Mutating a minibinder against a TIGR03085 family protein

The target is a TIGR03085 family protein from Actinomycetes.

Target sequence: MPRTSTAAAERQALVRALREKGPAADSVCEGWTTHDLAVHVAARDARPHLVFGQELPVVGAKALEQYRQFEQMSFEQLLDRIAAGVPSWHPARTRAVDDAVNTVEFFVHTEDVLRADVRVASEITPGESEESGTADAEPGEDDSPDDNASVGTGTALQPRRRRVPEAVQRRLWRQAARTLFLAAARKHRRRITFISPGHGSVTHGSSKDPMITLEGAPGELILWAFGREDAADVALRRH

Starting binder sequence: SRQALIDVVRDLSRRAQAWLRDYIRRNGGAGARRAARLYDRFESIRDRLEEAAETGSTALLDEVVSDMMDTMNDYEEFGAS

Co-folded model of the target and the binder:
Amino acid sequence: MPRTSTAAAERQALVRALREKGPAADSVCEGWTTHDLAVHVAARDARPHLVFGQELPVVGAKALEQYRQFEQMSFEQLLDRIAAGVPSWHPARTRAVDDAVNTVEFFVHTEDVLRADVRVASEITPGESEESGTADAEPGEDDSPDDNASVGTGTALQPRRRRVPEAVQRRLWRQAARTLFLAAARKHRRRITFISPGHGSVTHGSSKDPMITLEGAPGELILWAFGREDAADVALRRH
Amino acid sequence: SRQALIDVVRDLSRRAQAWLRDYIRRNGGAGARRAARLYDRFESIRDRLEEAAETGSTALLDEVVSDMMDTMNDYEEFGAS
């Protein structure tokens, strides 16, 4: 059992975030509650062939039916399943070589839970000339783990920022610089320079596409790259 | 995507077979016989999966993935016992 893997750390962060928010909160993934997200994570963690099999025209119905068995679990059962992971005999169990991919997945979904309030606020204030709203009352107290200790913010529109361990940031950068940022540049039809102070910079995309520069921590750049642009804290420069 | 599904099924089957092989080496009796039958089912799945990949046959892929779902259920029941 890896004791301090970054995937294990982010798995725990996701479980803490889900437990803190409960099953009925929104997530950054439009149309998904925190319960829906927990089902997705539990199913992908233990039964990835069901998740990918839903794409097939005939067997997809069988795959979706077995996926629904996760939907019938209580939120607490889902969280316990995610926290425990799969047994050592299970072929879906993450090996050390897969640790970077799982670190990205758990990181992104943790932030999908924690940053939903920012996305909701953006949707109700259309246009560029919105006025800042008054911050809501302090977050409710609960028995969240120490790693989720928040620094108070001056506005309700800013996300609560958990502390992301530096080892996680380094793993995120290494994985993203290899493949994920290229895919993002293609999807956005942009030439993009991704800059992360202390980690490096990379440029992807066609020289024929309009250029932008994105600067931020590796996790923020990954959130932007995976379609969570409104929730990501990055400095964007158009050229 | 179709290729991602093929890759997942291949990887899960290979890893399951590795565990079953170790189980058979360490155990005898009905347990080892049940593990051997599961091993053979995964072998059949892998053979047909590669045929589906080579031919592009959606019908064969559907059959293989359906068998994979059933086989994984039986594997999980065995591993948990």

All structures and binding outcomes here are predictions drawn from modeled complexes of target and binder, not measurements.

The starting binder is the first template, meaning the best design so far, and the first step tries M68L in its third helix. The predicted effect on binding is neutral. Met68 only grazes the target's His49, whereas leucine rests against it. Contacts with target Glu55, Leu56 and Pro57 are lost elsewhere, perhaps offsetting the closer fit. The template keeps Met68.

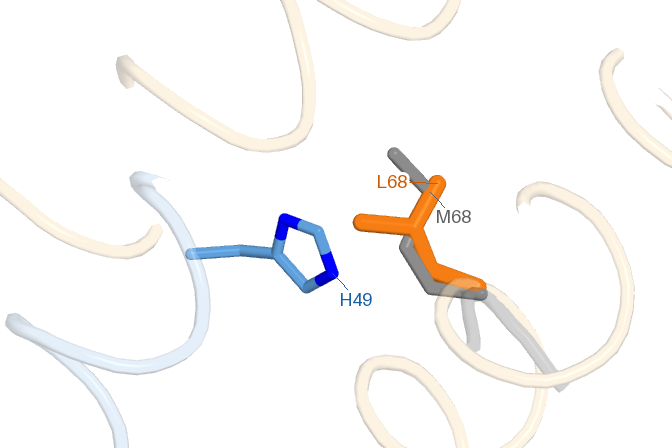
M68L beside target His49, with the old side chain in gray, the new one in orange and the target in blue. These views use one predicted model apiece and draw its polar contacts as dashes; a bond that most other predictions lack is treated as absent in the text.

With M72S in place, predicted binding falls. Met72, one turn further along the helix, lies against target His49 and Pro91, but serine hardly reaches His49 and loses Pro91. A short polar side chain probably cannot fill the space between these rings, so methionine stays.

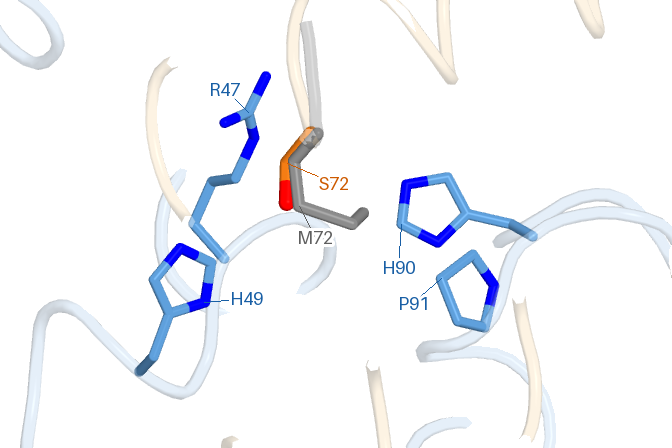
M72S with target Arg47, His49, His90 and Pro91.

Upon L5R, the complex is predicted to form far less readily. Leu5, in the binder's first helix, nestles against target Phe52, Gly53 and Leu56. The arginine variant cannot be placed reliably, so its contacts are unknown, although a charge would plausibly be unwelcome on this nonpolar patch. The mutation is dropped.

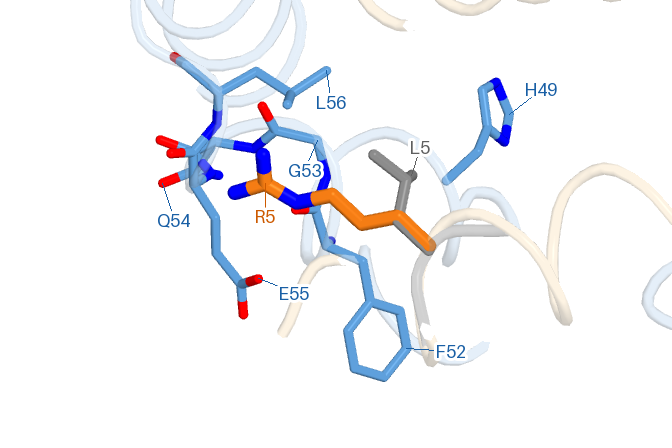
L5R, laid onto the template's pose, near target His49, Phe52, Gly53 and Leu56.

In terms of predicted binding, D62L is a setback from the template. Asp62, in the binder's third helix, touches target Leu56, Val58 and Val59 and hydrogen bonds to the Val59 backbone. Leucine still meets Leu56 and Val59, but its side chain cannot form that bond. Even among greasy neighbors, a polar partner for the backbone seems valuable, and aspartate is kept.

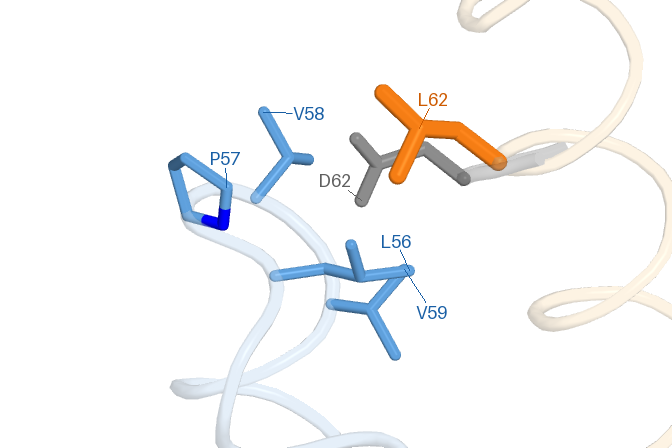
D62L with target Leu56, Pro57, Val58 and Val59.

Step 5 is E76N: predicted binding deteriorates versus the template. Glu76, late in the third helix, forms a salt bridge with target Arg47, hydrogen bonds to His90 and leans on Trp89. Asparagine, shorter and uncharged, retains only the Trp89 contact. The missing polar interactions are the likely cost, and Glu76 remains.

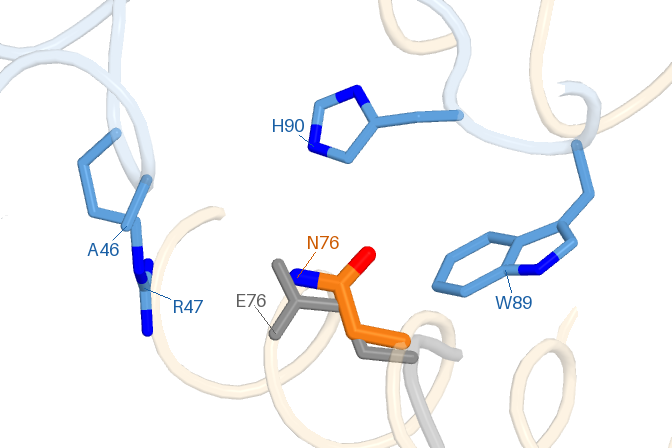
E76N with target Ala46, Arg47, Trp89 and His90.

The effect of L5N on predicted binding is negative. Asparagine preserves the contact with target Phe52 and adds a hydrogen bond to the Gly53 backbone, but gives up leucine's packing against Gly53 and Leu56. Nearby, binder Ala4 parts from target Phe52, and binder Val8 from target Pro48. The new bond apparently does not repay the lost nonpolar contact, so Leu5 stays.

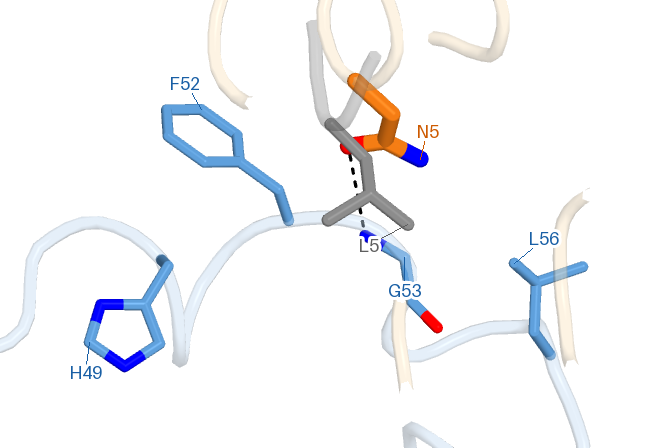
L5N with target His49, Phe52, Gly53 and Leu56.

With R15L in the first helix, modeled binding falls. Arg15 lies along target Pro91 and hydrogen bonds to the backbone of target Arg93, while leucine manages only the Pro91 contact. The backbone hydrogen bond from binder Gly79 to target Trp89 also disappears. Arginine's polar tip appears to add something that packing alone does not, and the template retains it.

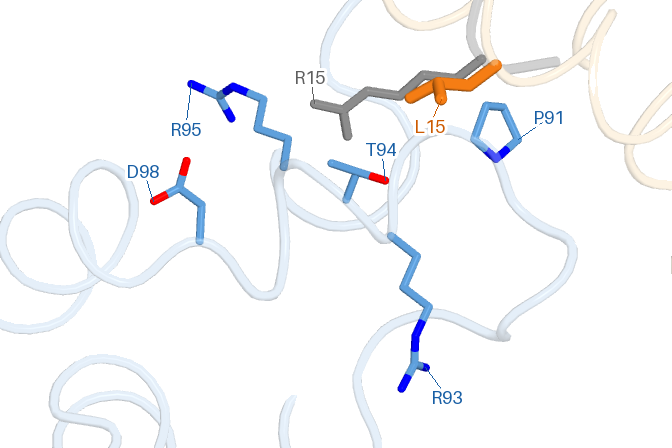
R15L with target Pro91, Arg93, Arg95 and Asp98.

After S1R, the complex is expected to form about as readily as before. Ser1, at the binder's amino terminus, makes a backbone hydrogen bond to target Glu55, whereas arginine merely brushes target Phe52. Some packing against target Leu56, Pro57 and Val59 also goes, suggesting that these particular contacts contribute little. The template is unchanged.

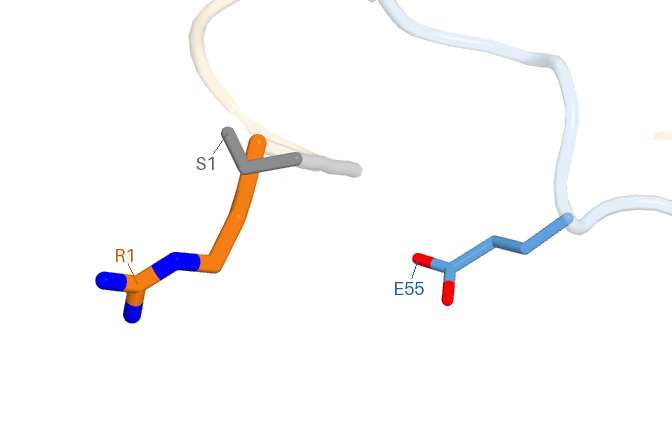
S1R with target Glu55.

For predicted binding, M69I is a large improvement over the template. Met69, in the third helix, contacts target Leu50, Val59, Lys62 and Ala63. Isoleucine exchanges Val59 for Gln66 and keeps the rest. Binder Asn73 also gains a hydrogen bond to target Gln66, though binder Asp11 now sits near the similarly charged target Asp98. The compact, branched side chain may seat the helix better, but these modest shifts do not fully explain so large a gain. M69I is carried forward in the new template.

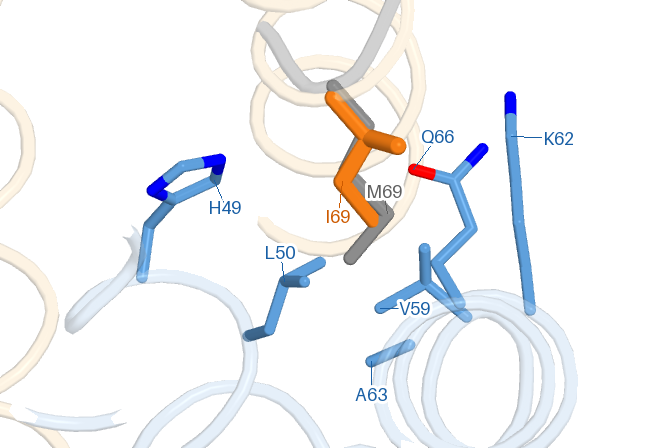
M69I with target Leu50, Val59, Lys62, Ala63 and Gln66.

The computed effect of D62P on binding is strongly negative. In this template, binder Asp62 fits against the target from Leu56 through Val59 and hydrogen bonds to the backbones of Val58 and Val59. Proline touches only Val58, and binder Arg15 loses its bond to target Arg93. Proline cannot replace the carboxylate and may also distort the third helix, so it is discarded.

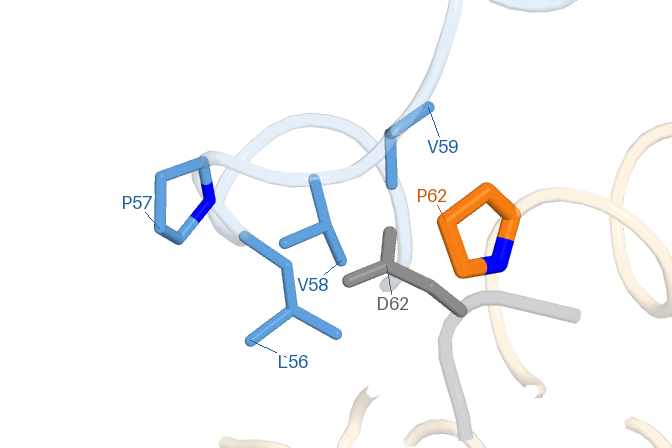
D62P with target Leu56, Pro57, Val58 and Val59.

With D62R in place, expected binding falls. Arginine touches target Val58 and hydrogen bonds to the Pro57 backbone, but the bonds to Val58 and Val59 are gone, as is that between binder Arg15 and target Arg93. Aspartate probably accepts hydrogen bonds from backbone NH groups, a role that arginine, a donor, cannot fill. The template stays as it is.

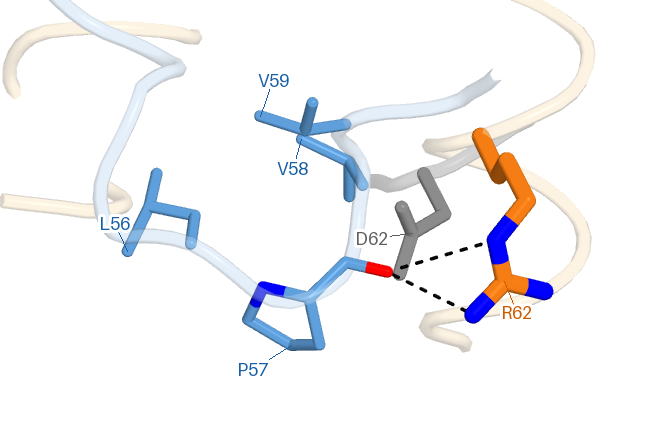
D62R beside the target stretch from Leu56 to Val59.

Upon A4W, the modeled complex forms less readily. Alanine and tryptophan both contact target Phe52 from the first helix, so the large ring finds no additional partner. Binder Ile69 picks up target Val59, but binder Leu5, Thr58 and Asp62 lose their packing against target Leu56, Pro57 and Val59, respectively. The added bulk may nudge the binder out of position, and Ala4 is kept.

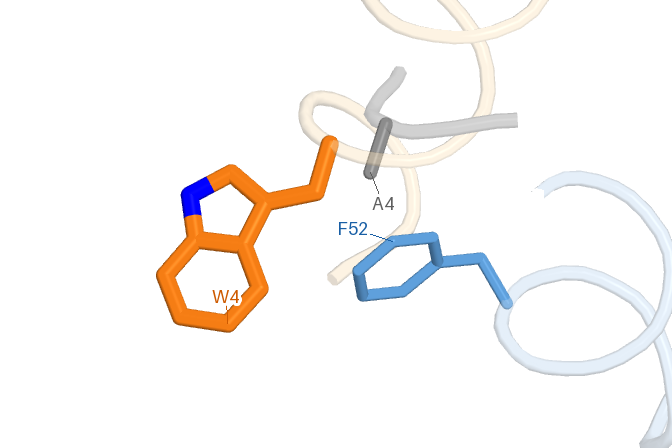
A4W with target Phe52.

In terms of predicted binding, D62E is an improvement over the template. Like aspartate, glutamate lies against target Leu56 through Val59 and hydrogen bonds to the backbones of Val58 and Val59. The partners are identical, so they do not explain the gain, though the extra methylene may let the carboxylate reach them with less strain. D62E joins M69I in the template.

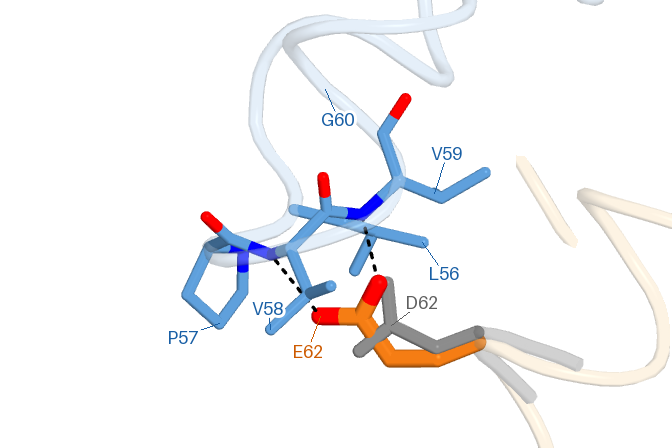
D62E with target Leu56, Pro57, Val58, Val59 and Gly60.

Step 14 is E62K: predicted binding deteriorates sharply versus the template. The binder's new lysine touches only target Val58 and makes none of glutamate's hydrogen bonds. Fresh packing elsewhere, including binder Leu5 and Met68 against target His49, does not compensate. This again suggests that the site favors a negatively charged acceptor, and Glu62 stays.

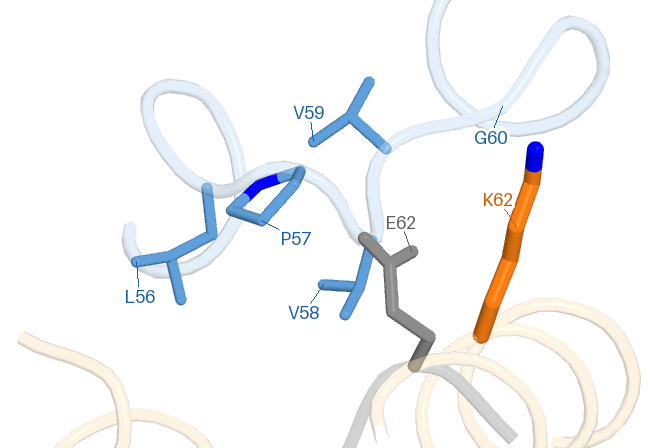
E62K beside the target stretch from Leu56 to Gly60.

The effect of L61V on computed binding is neutral. From the third helix, either side chain reaches target Leu56, so the smaller valine seems sufficient. Binder Ser1 loses its hydrogen bond to target Glu55 without evident cost. With no clear gain, the template keeps Leu61.

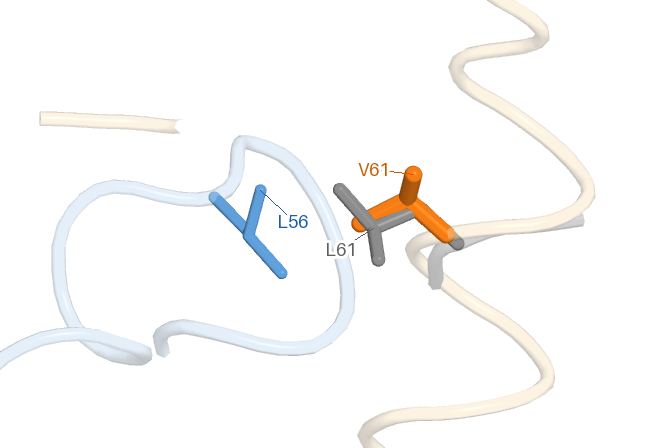
L61V with target Leu56.

The best design overall carries M69I and D62E and is predicted to bind far better than the starting binder.

Final sequence: SRQALIDVVRDLSRRAQAWLRDYIRRNGGAGARRAARLYDRFESIRDRLEEAAETGSTALLEEVVSDMIDTMNDYEEFGAS

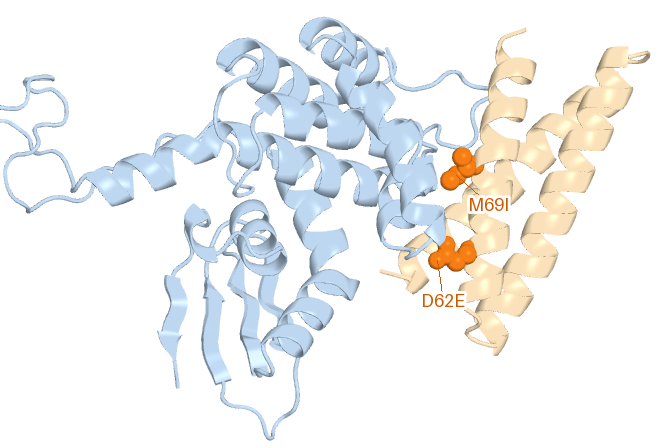
The whole final complex, with the target in pale blue, the binder in pale orange and binder Glu62 and Ile69 as orange spheres.

Against this target, the predictions favor a binder whose first and third helices combine fitted nonpolar side chains with well-placed polar groups. At binder position 69 they prefer isoleucine to methionine, facing target Leu50, Lys62 and Ala63. At binder position 62 they prefer a carboxylate that can hydrogen bond to the backbone of target Val58 and Val59, with glutamate ahead of aspartate.

They also favor keeping binder Leu5 on the target's Phe52 and Leu56, binder Met72 across the target's His49 and Pro91, binder Arg15 within reach of the target's Arg93 backbone, and binder Glu76 beside the target's Arg47 and His90. Binder positions 1, 61 and 68 look more forgiving, although each is tested with only a single substitute.

The binder changes that the predictions disfavor are leucine or arginine at 62, and especially proline or lysine there, along with polar or charged residues at 5 and a bulky ring at 4. They likewise argue against shrinking Met72 to serine, or trading the long charged side chains at 15 and 76 for shorter neutral ones.